Interviewer: The target is a Knr4/Smi1-like domain-containing protein from Listeria.

Target sequence: MTEIMDKVLNELKSKYKPDTPIELNVVDGVPCNAICEYKSASTRDDLQLLEHYLGRTIPNDYKMFLNSYNGASILATYEDGMVIKSEGLEIFDVENAIDNSKNLDLESNYIAVGIFLDDYWVVSDLDKNCICICEYGEMTELNIRFEQFVDKFMKTSRHAFWQD

Starting binder: MTKEEEVKEGVQNIKGTNRRLNPKFIEKAKKMSLEEASKELRALFLPALRVRLDGLGVDVNDPEVKKLIEEEFQEYIKEAIEAVKEEQAQ

A model of the two together, with the target as the first chain:
């Protein structure tokens, strides 16, 4: 269940270091540079706040991520010394996950775990233990867990694979 | 840096450098009046703008900031919807 998350976290730590831009998908023309940023690990109080808000435990893979990083920006565009956060996958810290879930008026079985391109809200369905994409009020269920979503986002160099 | 500049930066961050309009936004905008689209999309875009402004350290509850958000967001949505409809009229 958590073997993929162990792999993801090891790759973020070793391959996607926060001070080192990397090149993504070299295509004809100018290459795209990307960078990652990570927040400190969740405290016990952070995780308790989230599970209290939801009235239930969160999936183990999502908990493992938050135990390592209470929020992250994954593969955001880095151009001329500036980070364009909207072009990366943002995984929310606990407080923002709660706030964004409230602002989206999500039902209690959902939690907004992230956002990509300011259009694709990454939402965990806690009943089905799968990721949904919420886009302009429409939910699209993916048949993958949080750890699989992050792993695939990284492996495809931030491709919006749910649209294939 | 002024509050106006910070709000404009937040809106620009949502737009991205090379970002095209989302296809689902385009499809909805084709079927709506400007007023309908603005009302509908406010509920969808404002949470994303709050994410960007929070990252810039902007107090989104400040009345001056709320007014600036409204002004910039209305222009952004109006421009996006008009561009989609103008493109279709060709």
């Amino acid at each position: 269940m958590t073997e993929i998350m162990d792999k993801v976290l090891n790759e973020l730590k070793s391959k996607y270091k926060p001070d080192t831009p990397i090149e993504l998908n070299v295509v004809d023309g100018v290459p795209c540079n990307a960078i990652c940023e990570y927040k400190s690990a969740s405290t016990r109080d952070d995780l308790q706040l989230l599970e209290h808000y939801l009235g239930r435990t969160i999936p183990n893979d999502y908990k493992m991520f938050l135990n390592s990083y209470n929020g992250a920006s994954i593969l955001a565009t880095y151009e001329d010394g500036m980070v364009i956060k909207s072009e990366g996958l943002e995984i929310f810290d606990v407080e923002n996950a709660i706030d964004n879930s409230k602002n989206l008026d999500l039902e209690s079985n959902y939690i907004a775990v992230g956002i990509f391109l300011d259009d694709y809200w990454v939402v965990s369905d806690l009943d089905k233990n799968c990721i949904c994409i919420c886009e302009y009020g429409e939910m699209t269920e993916l048949n993958i867990r949080f750890e699989q979503f992050v792993d695939k986002f990284m492996k495809t160099s931030r491709h919006a694979f749910w649209q294939d | 840096m002024t509050k106006e500049e910070e709000v404009k930066e937040g809106v620009q961050n949502i737009k991205g450098t090379n970002r095209r309009l989302n296809p689902k936004f385009i499809e909805k905008a084709k079927k709506m009046s400007l007023e309908e689209a603005s009302k509908e999309l406010r509920a969808l875009f404002l949470p994303a703008l709050r994410v960007r402004l929070d990252g810039l350290g902007v107090d989104v509850n400040d009345p001056e900031v709320k007014k600036l958000i409204e002004e910039e967001f209305q222009e952004y949505i109006k421009e996006a919807i008009e561009a989609v409809k103008e493109e279709q009229a060709q």

Designer: The structures and binding effects are all predictions, not measurements, and may be mistaken.

Interviewer: The first step is D54→K, in binder helix 3, where the aspartate only grazes target N96. Is it expected to increase affinity?

Designer: Yes, an increase is expected, and this becomes the working design. The lysine hydrogen-bonds to N96 and forms a salt bridge with target D99, as binder R50 now does too. Positive charge probably suits this acidic spot.

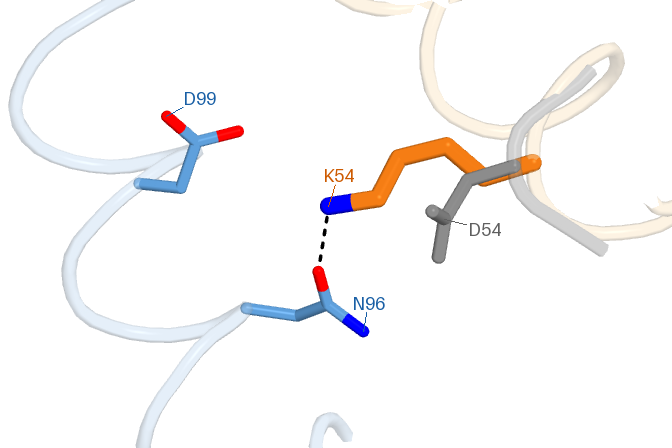
D54→K, with the old side chain in gray, the new one in orange, and target N96 and D99 in blue. Here and below, any dashes link polar atoms that lie close in one sampled model; the discussion ignores those that don't recur across predictions.

Interviewer: L44→Q replaces a helix 3 leucine resting against target Y136. Does binding get worse or better?

Designer: Better, most likely, so the mutation stays. Glutamine keeps that contact and hydrogen-bonds to the target backbone at D119 and Y136. Its amide appears to satisfy polar groups that leucine cannot.

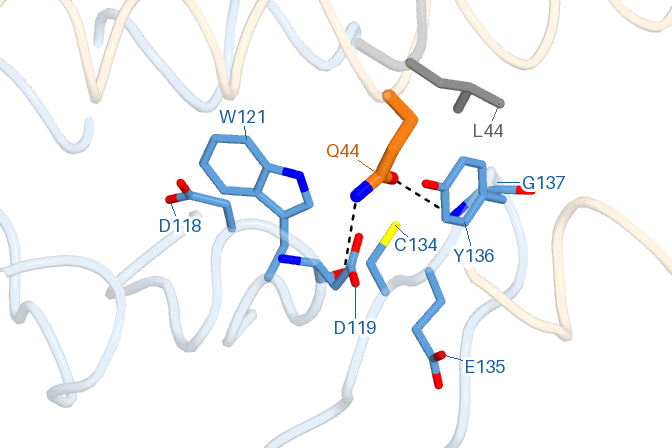
L44→Q with nearby target residues, including D119, W121 and Y136.

Interviewer: Next door, binder F45 has no lasting contact with the target. Judge F45→Q: does binding drop?

Designer: No, it is predicted to climb, and Q45 is kept. It hydrogen-bonds to target D119 and Y136, plausibly putting an idle position to use.

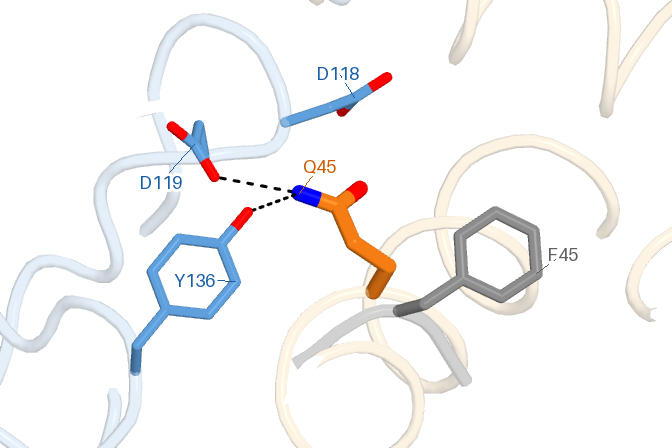
F45→Q with target D118, D119 and Y136.

Interviewer: Binder Q44 now bonds to target D119, W121 and Y136 and lies against E135. Should Q44→L be avoided?

Designer: Yes, predicted binding drops, so Q44 remains. Leucine retains only the packing against Y136, which supports the idea that the hydrogen bonds matter.

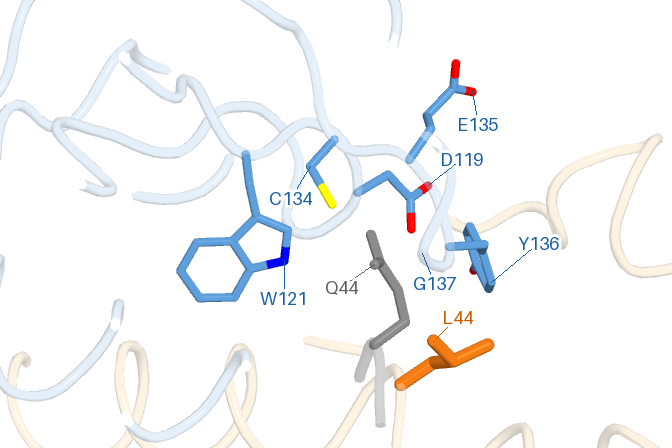
Q44→L with target residues including D119, W121, E135 and Y136.

Interviewer: N22, in a binder loop, hydrogen-bonds to target D119 and E135. What is the expected outcome of N22→E relative to the working design?

Designer: Likely impaired, so it is set aside. Glutamate finds a hydrogen bond to target Y120 but brings negative charge close to D119. Repulsion and the loss of the asparagine's bonds probably outweigh that gain.

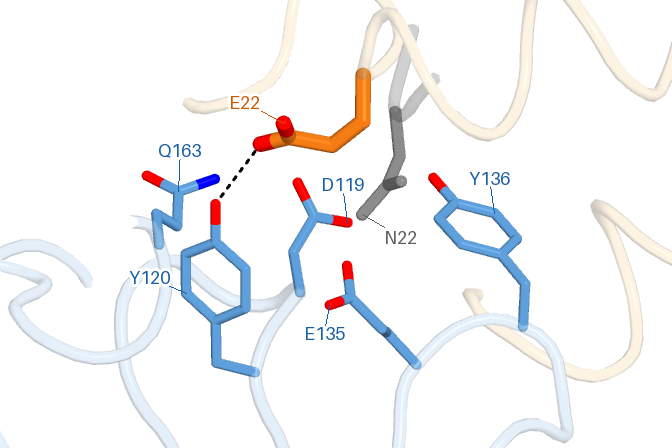
N22→E with target residues including D119, Y120 and E135.

Interviewer: In binder helix 1, I14 leans on target D118. Is I14→F expected to raise affinity?

Designer: Yes, a rise is expected, and F14 joins the working design. It leans on the same aspartate, while contacts elsewhere are both gained and lost. The larger ring may fit better, but the contacts offer no clear explanation.

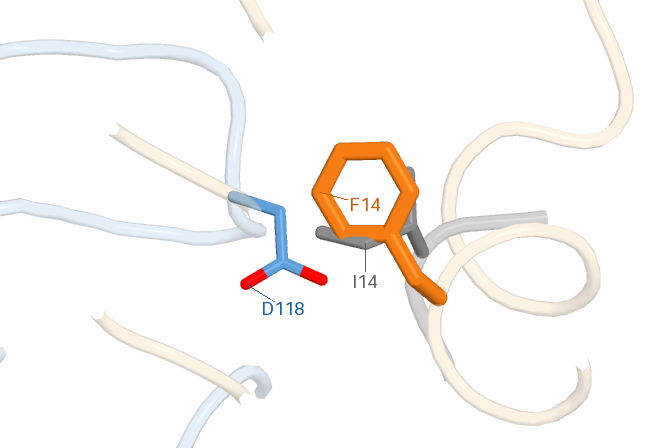
I14→F beside target D118.

Interviewer: L41, in binder helix 3, sits against target Y136. Is binding worse or better with L41→F?

Designer: Most likely neither, and leucine stays. Phenylalanine hardly reaches Y136, which suggests that this particular contact is dispensable or that shifts elsewhere compensate.

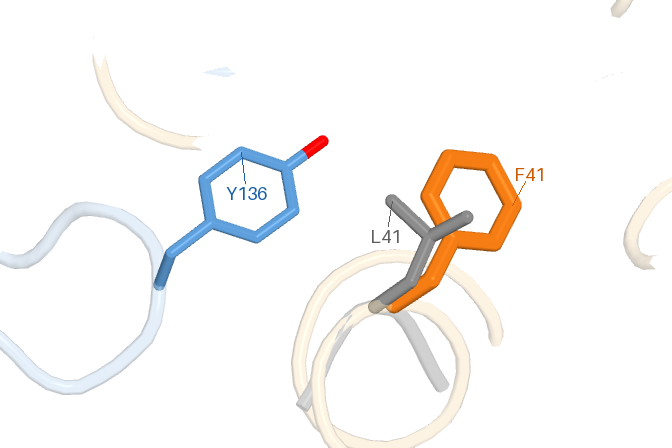
L41→F beside target Y136.

Interviewer: Binder Q45 both touches and hydrogen-bonds to target Y136. Judge Q45→N: does binding fall?

Designer: No, it holds steady in the prediction, and Q45 is retained. Asparagine bonds to target D119 and Y136, so either length of amide seems to serve.

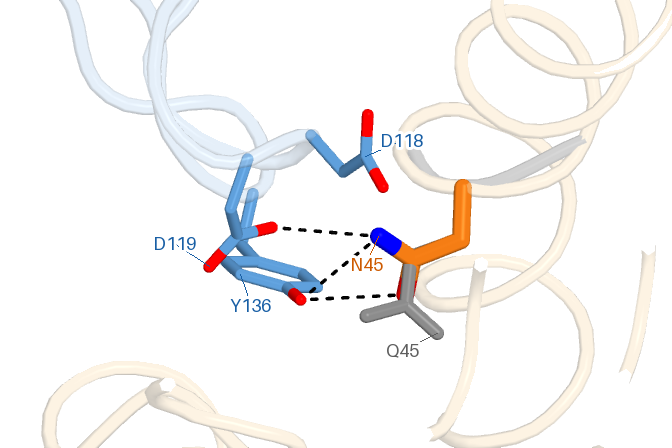
Q45→N with target D118, D119 and Y136.

Interviewer: F25, in binder helix 2, also lies against target Y136. Should F25→V be avoided?

Designer: Yes, modelled binding weakens, so F25 stays. Valine still touches the tyrosine, but a small branched side chain probably covers it less well than an aromatic ring.

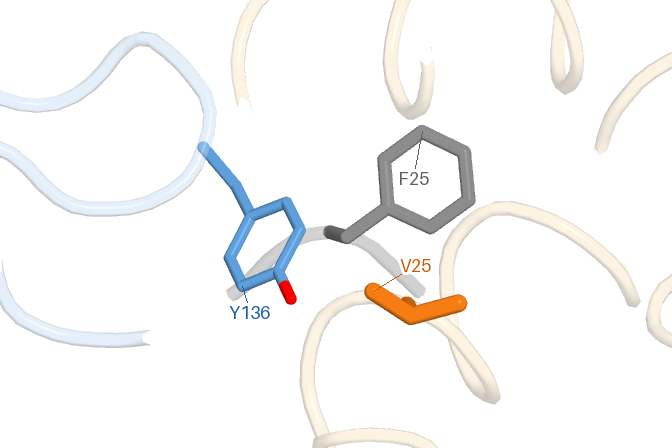
F25→V beside target Y136.

Interviewer: Return to binder L41 and its contact with target Y136. What is expected of L41→E?

Designer: Likely weaker binding than the working design, which keeps its leucine. Glutamate does hydrogen-bond to Y136. Since phenylalanine gives up most of the packing without penalty, the likelier cost is placing a negative charge by an acidic surface.

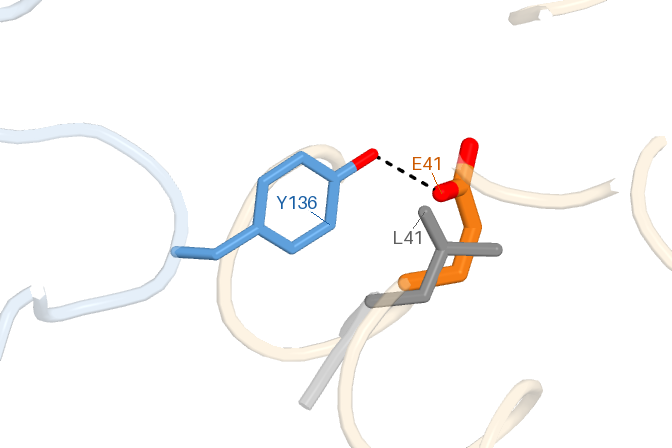
L41→E beside target Y136.

Interviewer: A48, in binder helix 3, nestles against target D118 and W121. Is A48→S expected to increase affinity?

Designer: No, no change is expected, and alanine remains. Serine adds a hydrogen bond to the D118 backbone but no longer rests on W121, perhaps an even trade.

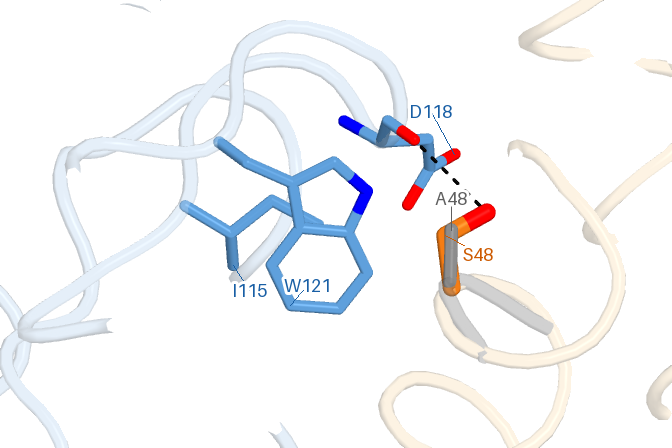
A48→S with target I115, D118 and W121.

Interviewer: F14→R replaces the binder ring lying on target D118. Does binding get worse or better?

Designer: Worse, most likely, so F14 is kept. Arginine forms a salt bridge with D118, but binder T17 loses its packing against target L117 and D118. The charge pair may not repay the lost packing and the cost of shedding water.

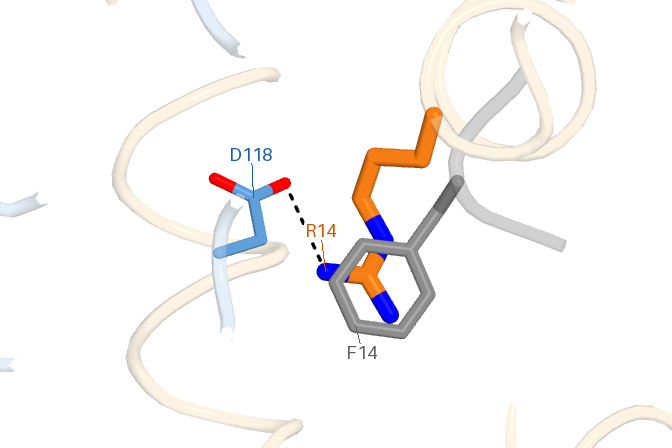
F14→R beside target D118.

Interviewer: R52, in binder helix 3, hydrogen-bonds to target S86 and makes a salt bridge with D118. Judge R52→H: does binding drop?

Designer: No, it is computed to hold steady, and the working design is unchanged. Histidine touches and hydrogen-bonds to D118, apparently an adequate substitute for the salt bridge.

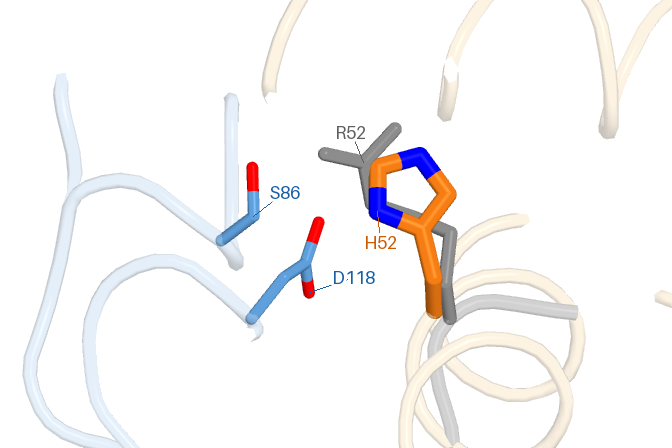
R52→H with target S86 and D118.

Interviewer: Its neighbour V51 contacts the target's aromatic F92 and W121. Should V51→F be avoided?

Designer: Not necessarily; it is predicted to be neutral, though it isn't carried forward. The ring keeps F92 and reaches target E90, N96 and I115, but gives up W121. There seems to be room for bulk without any reward for it.

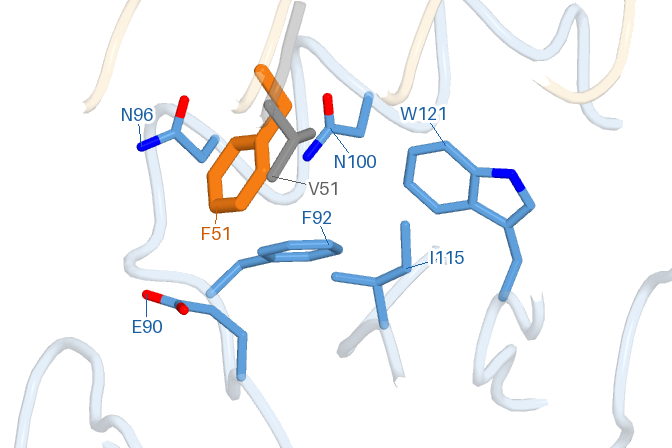
V51→F with target residues including E90, F92, N96, I115 and W121.

Interviewer: F25→S replaces the helix 2 ring that meets target Y136. How is it expected to compare with the working design?

Designer: Likely impaired, so phenylalanine stays again. Serine still contacts Y136, but binder E40 and Q45 stop packing against it. Together with the valine result, this suggests that the position needs a large, perhaps aromatic, side chain.

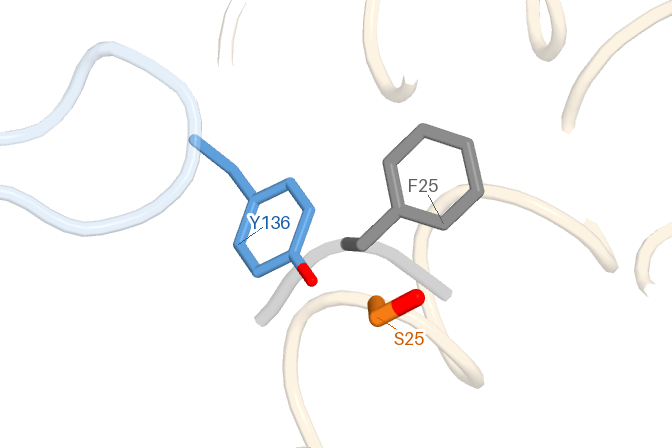
F25→S beside target Y136.

Interviewer: R50, in binder helix 3, has a salt bridge with target D99. Is R50→H expected to increase affinity?

Designer: No, it is expected to stay about the same, and R50 remains. Histidine loses the bridge and only brushes target N103. Binder K54 may be partner enough for D99.

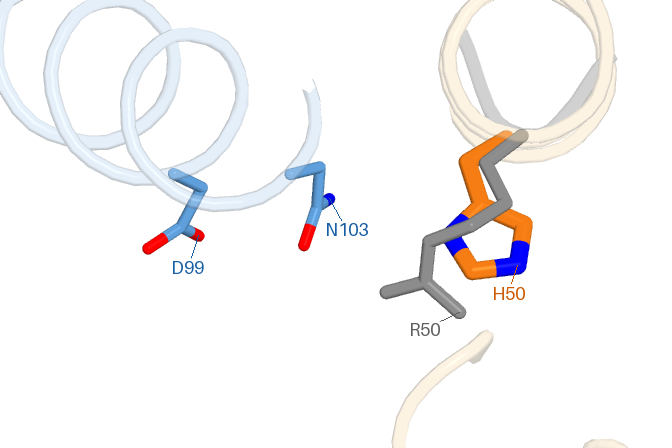
R50→H with target D99 and N103.

Interviewer: Which design comes out best overall?

Designer: The one carrying I14→F + L44→Q + F45→Q + D54→K. Its predicted binding is far better than that of the starting binder, and its interface is modelled with confidence.

Final sequence: MTKEEEVKEGVQNFKGTNRRLNPKFIEKAKKMSLEEASKELRAQQLPALRVRLKGLGVDVNDPEVKKLIEEEFQEYIKEAIEAVKEEQAQ

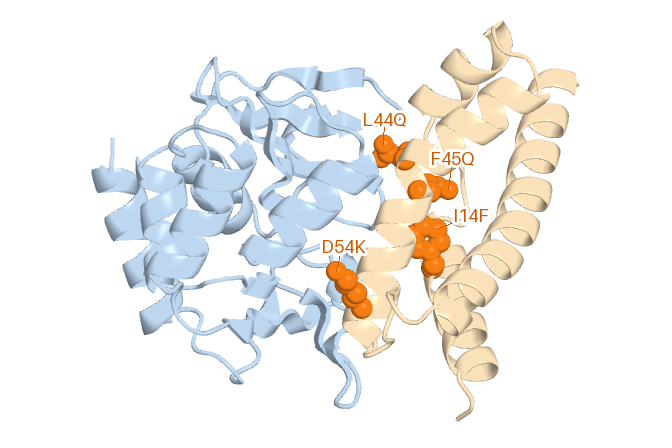
The whole final complex, with the target in pale blue, the binder in pale orange, and side chains that differ from the start as orange spheres.

Interviewer: What does this target want from a binder?

Designer: The predictions favor neutral hydrogen-bonding groups around target D119 and Y136. On the binder, that means asparagine at 22, glutamine at 44, and either amide at 45. They also favor phenylalanine at binder positions 14 and 25, against target D118 and Y136 respectively, and lysine at binder position 54, facing target D99.

Other binder positions look more forgiving: 41 accepts leucine or phenylalanine, 48 alanine or serine, 51 valine or phenylalanine, and 50 and 52 each accept arginine or histidine.

The predictions disfavor acidic side chains at binder positions 22, 41 and 54, small ones at 25, leucine at 44 and phenylalanine at 45. Acidic as this surface is, positive charge does not help everywhere: arginine at binder position 14 makes its salt bridge and is still expected to bind less well than phenylalanine.